# Substitutions in a minibinder against 5-hydroxyisourate hydrolase

The target is a bacterial 5-hydroxyisourate hydrolase.

Target sequence: MAGRLTTHVLDTVHGTPASGVAVTLCDQDGNEIASGTTNADGRLDGPILDGDTFLPGRYTLEFGAGDYFRRVGLDLPEPAFLDVVVIAFGIADASSHYHVPLLISPYSYSTYRGS

Starting binder sequence: GPIPNDPRLKKVPAKLNGKPVEAVLAYVYDEDGKVKIVQATVLLDKNYLLFIFGLEPIDATGKKKIKLTATATIYKLKTGAPTVETMDVEFDLQ

This is the structural model for those sequences.
Amino acid sequence: MAGRLTTHVLDTVHGTPASGVAVTLCDQDGNEIASGTTNADGRLDGPILDGDTFLPGRYTLEFGAGDYFRRVGLDLPEPAFLDVVVIAFGIADASSHYHVPLLISPYSYSTYRGS
Amino acid sequence: GPIPNDPRLKKVPAKLNGKPVEAVLAYVYDEDGKVKIVQATVLLDKNYLLFIFGLEPIDATGKKKIKLTATATIYKLKTGAPTVETMDVEFDLQ
């Protein structure tokens, strides 16, 4: 019944989950409120935010995509075009599951509200 | 049952203007259980990244093969310099 925030990061270049991606959740003032690193499935080992701290508001998620693609061996310019991917979003319903999938490549990303 | 609207990836044999390549398909199950392809990418010779975009997801439910004319954005990996090319694309979903 309690709402939660989850993410799922996929590497569209190699056709794999994006493992080891740094994920940071910030509030609307830019304060870090949670962080994690994606696991072998491209997910976190639980919601990045849940329980009593999962509240309506405006947030950002930040994903270390450039570091990821350099680590997996792509020859990219410095700095990478998509170095940190930043997604600003809102939570209106603290009882709802908010899922933020992220499809990444060096020159494009896609996100949407998933299930 | 599959979780709807959570993206999945599949590597498939493909052709770009008849030339065989491997493509990565990003797809979802929609809420009716249909399979929708939302993006296709090709890394060519470790030097070029091709994005094959449709403006609308492609219904691949029950299909063994998809063939279309599509516009691809082609990035040179080292520079990010884009070009755009219209091409005939086939995906082998078997």

All structures and outcomes described here are computed predictions, and none has been tested experimentally.

## P7H, L9R and V24Q

With P7H, L9R and V24Q, the binder's predicted grip on the target is far looser than before. Originally, loop residue P7 rests against target L10, P101, L103 and Y112, while strand residues L9 and V24 cover target T12 and G15. Polar or charged replacements plausibly suit this close packing poorly, but the variant cannot be placed reliably, so its contacts are unknown. The starting design is kept.

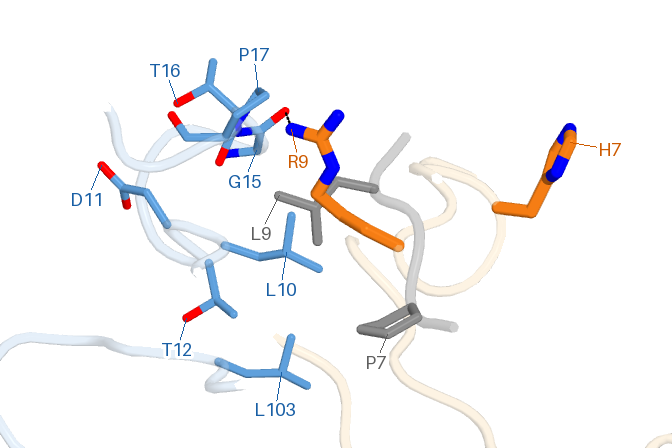
Binder L9R and P7H near target L10, T12, G15 and L103, with old side chains in gray, new ones in orange and target residues in blue. Throughout, dashed lines are the polar contacts of just the one model drawn; some don't hold up in repeat predictions, and the text doesn't count them.

## V24L, L49F and K78T

In predicted binding, the V24L, L49F and K78T variant falls far short of the best design so far. The substitutions enlarge two strand residues that lie against target T12, G15 and V13, and remove the loop lysine that pairs with target D75. Crowding and a lost salt bridge are possible causes, although no dependable bound structure emerges. None is carried forward.

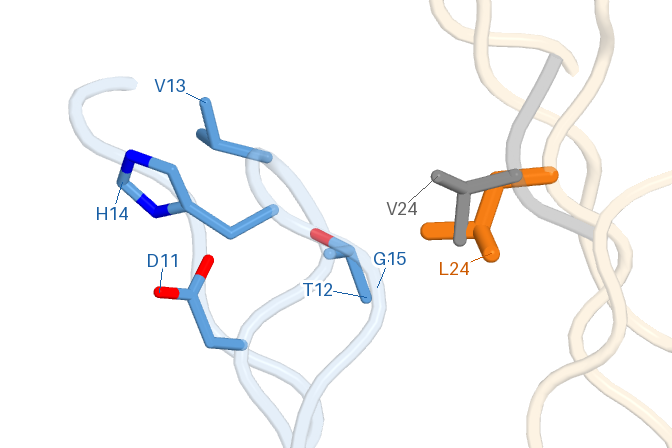
Binder V24L beside target T12, V13 and G15.

## N5M and L9Y

Next to the best design so far, the N5M and L9Y variant is predicted to bind worse. In the binder's loop, M5 keeps the backbone hydrogen bond to target Y112 and adds packing there and on G114. On strand 1, Y9 loses the leucine's contacts with target T12 and T16, suggesting that a flat ring fits this surface less well. Both are discarded.

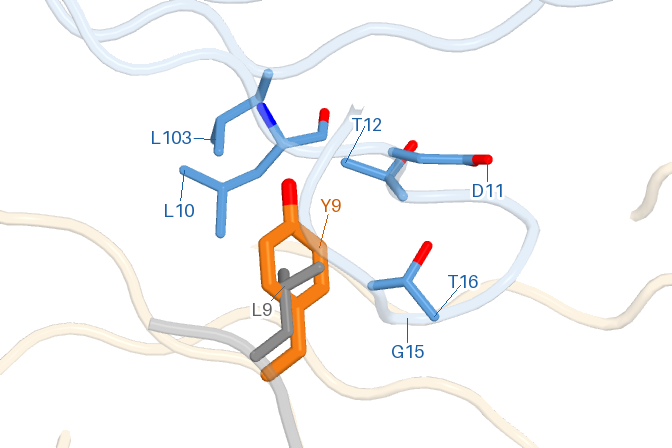
Binder L9Y beside target L10, T12, G15 and T16.

## D6G and V24L

According to the structural model, D6G with V24L greatly decreases binding. Loop residue D6 hydrogen-bonds to target H8 and H99 and forms a salt bridge with target R43, and glycine has no side chain to do this. The variant has no trustworthy placement, and V24L may share responsibility, so the starting design stands.

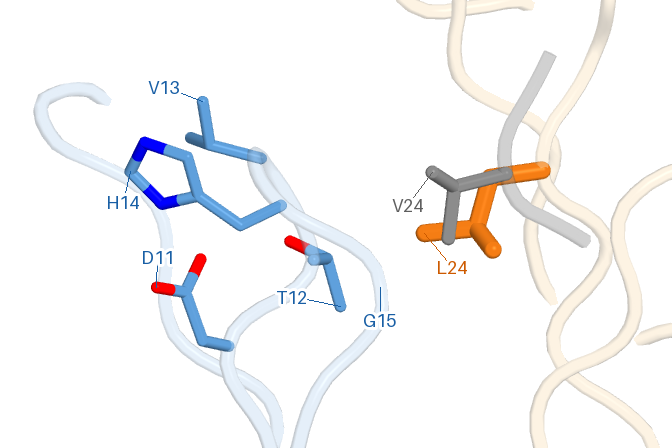
Binder V24L near the target segment from D11 to G15.

## D6Y and Y75L

The D6Y and Y75L variant's modelled grip is looser than before. Binder Y6 hydrogen-bonds to target H8, R43 and H99, but a neutral side chain cannot supply the salt bridge, which may explain the decline. On strand 5, L75 still meets target Y107, while binder T41 loses its hydrogen bond to the target T12 backbone. Neither substitution is retained.

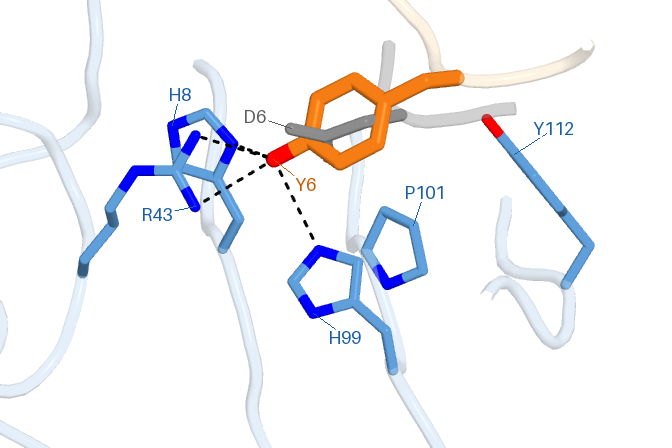
Binder D6Y among target H8, R43 and H99.

## K11T, T41S and Y75L

With K11T, T41S and Y75L, computed binding underperforms the best design so far by a wide margin. On strand 1, K11 hydrogen-bonds to the target H14 backbone and lies against G15, whereas the shorter T11 only grazes that glycine. Binder S41 and L75 preserve their predecessors' contacts, so the lysine's lost reach is a plausible, though unisolated, cause. All three are dropped.

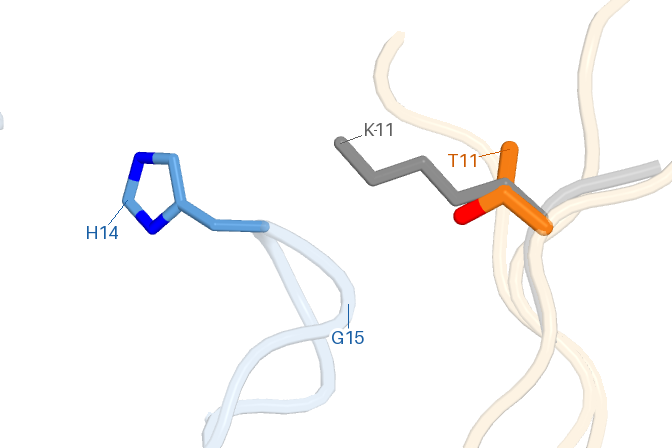
Binder K11T beside target H14 and G15.

## N5L and F51S

Compared with the best design so far, the N5L and F51S variant is expected to bind about equally well. The backbone hydrogen bond at binder position 5 moves from target Y112 to S115. On strand 4, S51 gives up the phenylalanine's packing against target S105 and S108, but binder F53 now meets S108 and may compensate. The starting design remains in place.

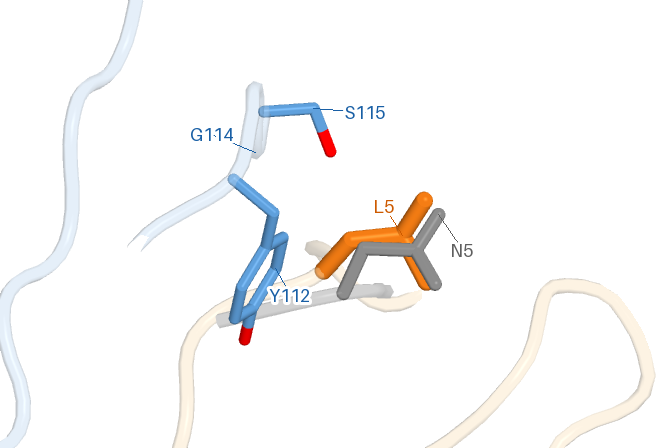
Binder N5L near target Y112, G114 and S115.

## L9Q, L43I and Y75L

The model indicates that L9Q, L43I and Y75L together decrease binding. Binder Q9 trades packing on target T12 and T16 for hydrogen bonds to the target backbone at D11 and T16, which may not repay the cost of burying an amide. Binder I43 keeps contact with target V13, but L75 scarcely reaches target Y107. The design is set aside.

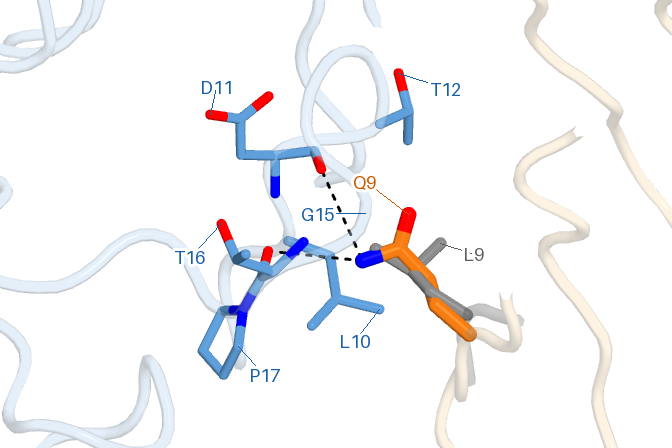
Binder L9Q beside target L10, D11, G15 and T16.

## N5D and G80K

With N5D and G80K, the predicted hold on the target loosens. Binder D5 contacts target S115 in place of the backbone bond to Y112. On strand 6, G80 makes a backbone hydrogen bond to target Y107, whereas K80 finds no lasting partner. Glycine may permit a close approach that lysine prevents, though the two effects cannot be separated. This pair is not adopted.

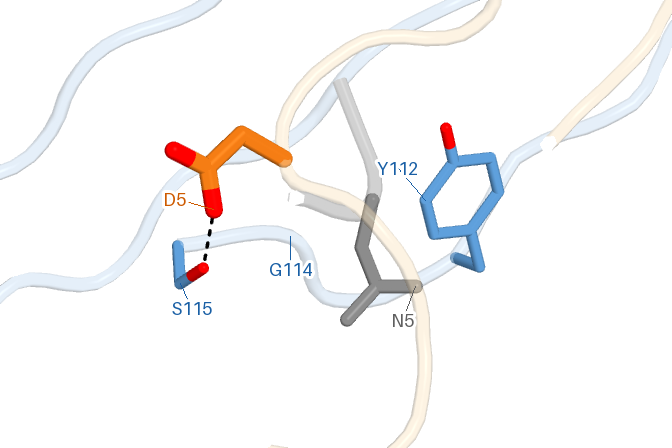
Binder N5D near target Y112, G114 and S115.

## Y75F and K78M

The Y75F and K78M variant's predicted binding underperforms the best design so far. Binder F75 still lies against target Y107, and M78 spreads over target D75, L76 and P77 but forfeits the salt bridge to D75. The added nonpolar contact apparently does not make up for the lost charge, the lost tyrosine hydroxyl, or both. Neither is kept.

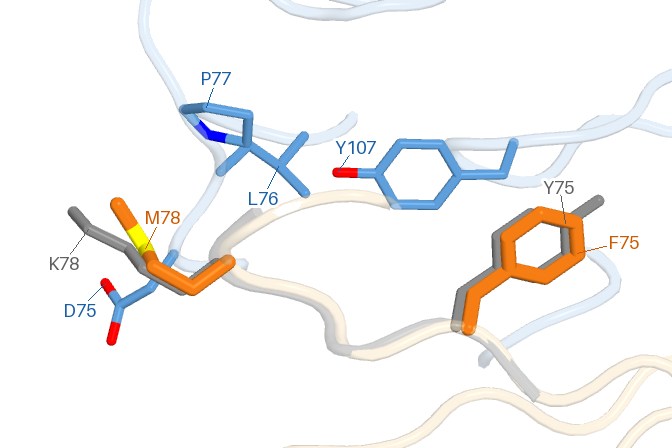
Binder K78M and Y75F with target D75, L76, P77 and Y107.

## Q39M, L49S and F51Q

Beside the best design so far, the Q39M, L49S and F51Q variant binds worse in the model. On strand 3, M39 settles against target T12, which the glutamine only brushes. On strand 4, S49 leaves target V13, and Q51 replaces packing on target S105 and S108 with hydrogen bonds. Removing two hydrophobic side chains from one strand may outweigh those gains. The starting design stays.

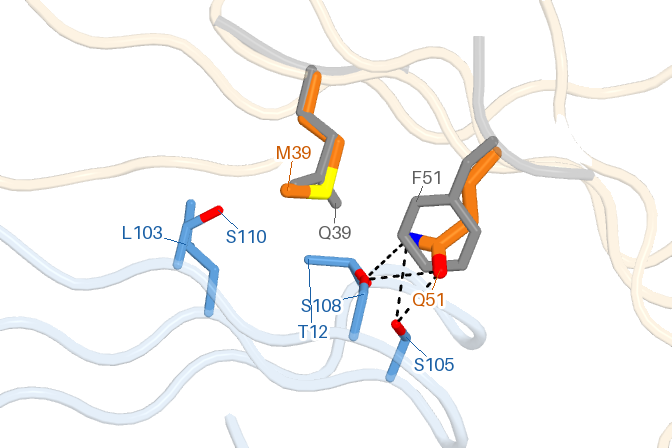
Binder F51Q and Q39M near target T12, S105, S108 and S110.

## L43V and L77R

According to the prediction, L43V with L77R decreases binding. The shorter V43 on strand 3 hardly reaches target V13. Loop residue R77 keeps its backbone bond to target Y107 but loses the leucine's packing on target L76 and P106. Both substitutions thin the hydrophobic contact, a likely reason for the result, and neither goes forward.

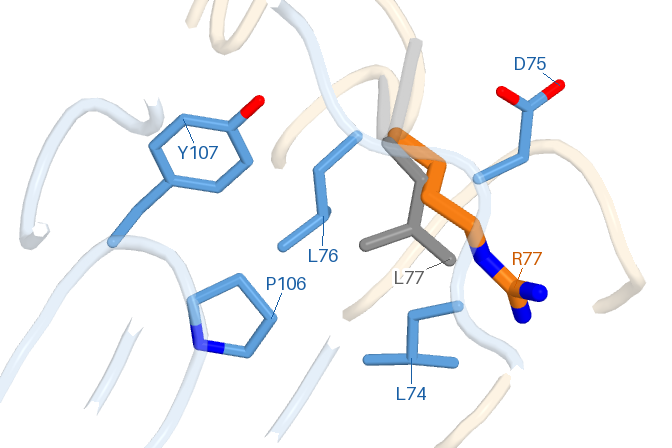
Binder L77R near target L76, P106 and Y107.

## N5D, V24T and Q39E

The N5D, V24T and Q39E variant's predicted grip is tighter than before. Binder Q39 only skims target T12, L103 and S110, whereas E39 hydrogen-bonds to S110, whose hydroxyl suits a carboxylate. Binder D5 retains the backbone bond to target Y112, and T24 keeps target G15 but loses T12.

Nearby, binder T41 and Y48 gain packing on target V13 as binder L49 loses it. The new bond and this rearrangement may both contribute, but no substitution is tested alone. All three are carried forward as the best design so far.

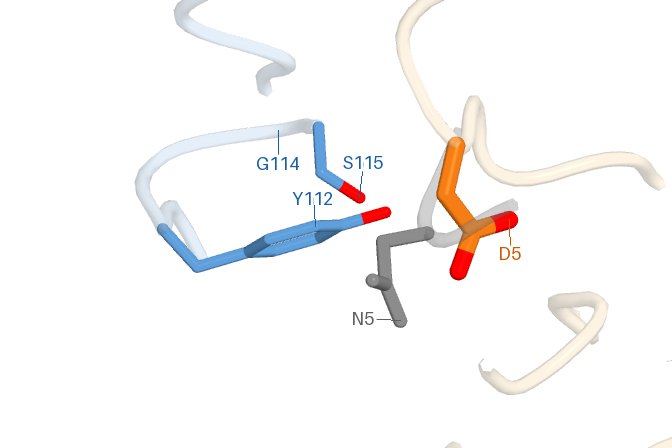
Binder N5D alongside target Y112, G114 and S115.

## P4N, K11E and T41Y

With P4N, K11E and T41Y, modelled binding trails far behind the best design so far. Loop residue N4 gains a backbone bond to target S115, but binder E11 loses the bond to the target H14 backbone, perhaps because a carboxylate cannot donate one as lysine does. On strand 3, the bulky Y41 keeps target T12 but loses V13, and binder Y48 separates from target Y107. None is retained.

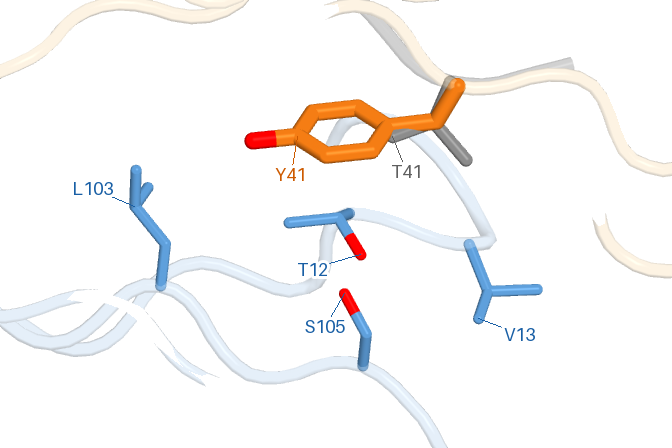
Binder T41Y near target T12, V13, L103 and S105.

## T24V and V38K

Next to the best design so far, the T24V and V38K variant is predicted to bind far better. Restoring valine on strand 2 recovers packing on target T12 alongside G15. On strand 3, V38 has no stable partner, whereas K38 reaches target Y112, plausibly because its long chain can lie against an aromatic ring. Their separate shares are unknown, and both enter the best design so far.

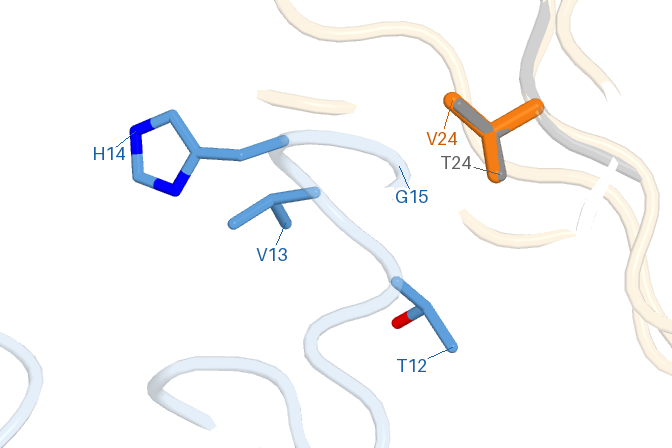
Binder T24V beside target T12, V13 and G15.

## L50Y and K76R

In the structural model, L50Y with K76R sharply decreases binding. Before and after substitution, these strand positions make only glancing contact with target S108 and Y107, respectively, so their own contacts do not explain the result. Binder P7, L9 and V24 each lose some packing, which may reflect an indirect shift in fit. Both substitutions are discarded.

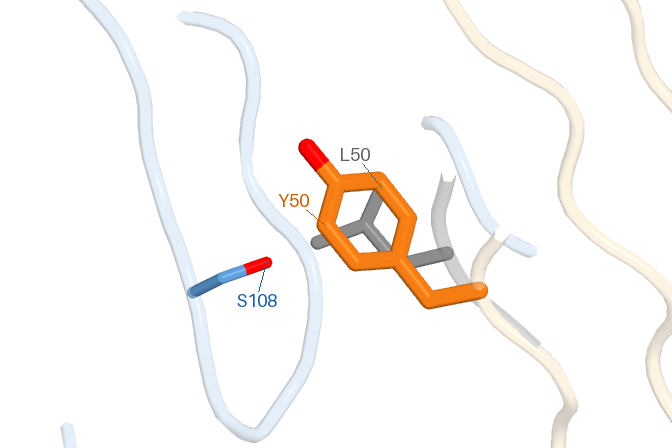
Binder L50Y near target S108.

## D6Y and V24T

The D6Y and V24T variant's computed grip is far looser than before. Binder Y6 still hydrogen-bonds to target H8, but merely rests on H99 and loses the salt bridge to R43. Binder T24 keeps the valine's contacts, while K11 loses its bond to target H14. The missing negative charge is again a plausible cause, although threonine may contribute. Neither is carried forward.

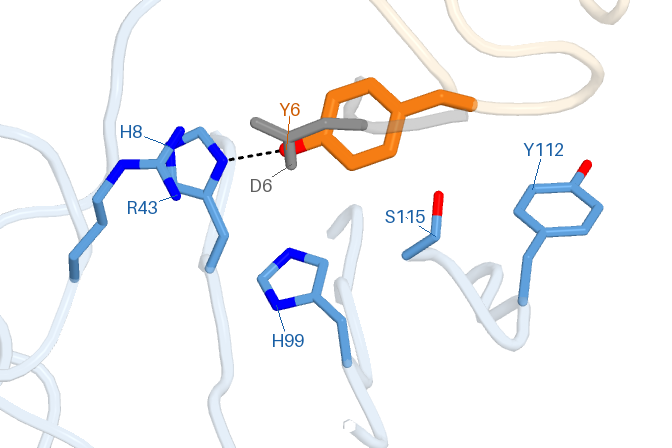
Binder D6Y with target H8, R43, H99 and Y112.

## D6E and Y48K

The D6E and Y48K variant's expected binding underperforms the best design so far. Binder E6 preserves the aspartate's hydrogen bonds and salt bridge. On strand 4, Y48 nestles among target V13, S105, P106 and Y107, hydrogen-bonding to S105 and the Y107 backbone, whereas K48 maintains none of these contacts. Losing the tyrosine is the likelier cause, though the longer acid may also carry a cost. Neither is adopted.

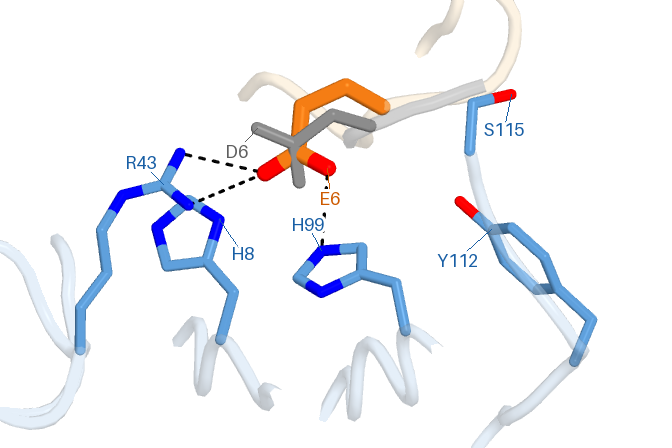
Binder D6E among target H8, R43 and H99.

## N5D, V38K and Q39E in the final design

The best design overall differs from the start by N5D, V38K and Q39E, with position 24 back at valine. It is predicted to bind far better than the start, and its interface is modelled with confidence.

Final binder sequence: GPIPDDPRLKKVPAKLNGKPVEAVLAYVYDEDGKVKIKEATVLLDKNYLLFIFGLEPIDATGKKKIKLTATATIYKLKTGAPTVETMDVEFDLQ

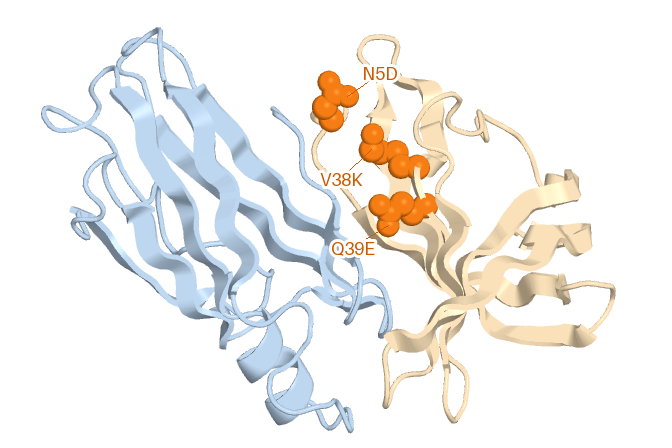
The whole final complex, with the target in pale blue, the binder in pale orange and the side chains of N5D, V38K and Q39E as orange spheres.

## What the predictions favor against this target

The predictions favor an acidic residue at binder position 6, facing target H8, R43 and H99. Along the target stretch from L10 to T16, they favor compact side chains: nonpolar P7, L9 and V24, with T41 nearby and K11 reaching the target H14 backbone. The preferred strand 3 carries a long side chain, K38, against target Y112 and a hydrogen-bond acceptor, E39, at target S110, although each is tested only alongside other substitutions.

Around target S105 to Y107, the favored binder offers Y48 for both packing and hydrogen bonding, aromatic Y75, and backbone bonds from L77 and G80. Binder K78 supplies a positive charge for target D75. Position 5 acts mainly through its backbone, and F51 appears replaceable in at least one setting.

Designs fare worse in the predictions when they neutralize position 6 or 78, shorten or reverse the charge of K11, enlarge position 24 or 41, or replace L9, Y48 or L77 with polar or charged residues. These cautions are inferred from combined substitutions. Positions at the margin of the interface, such as 50 and 76, should likewise not be assumed free to change.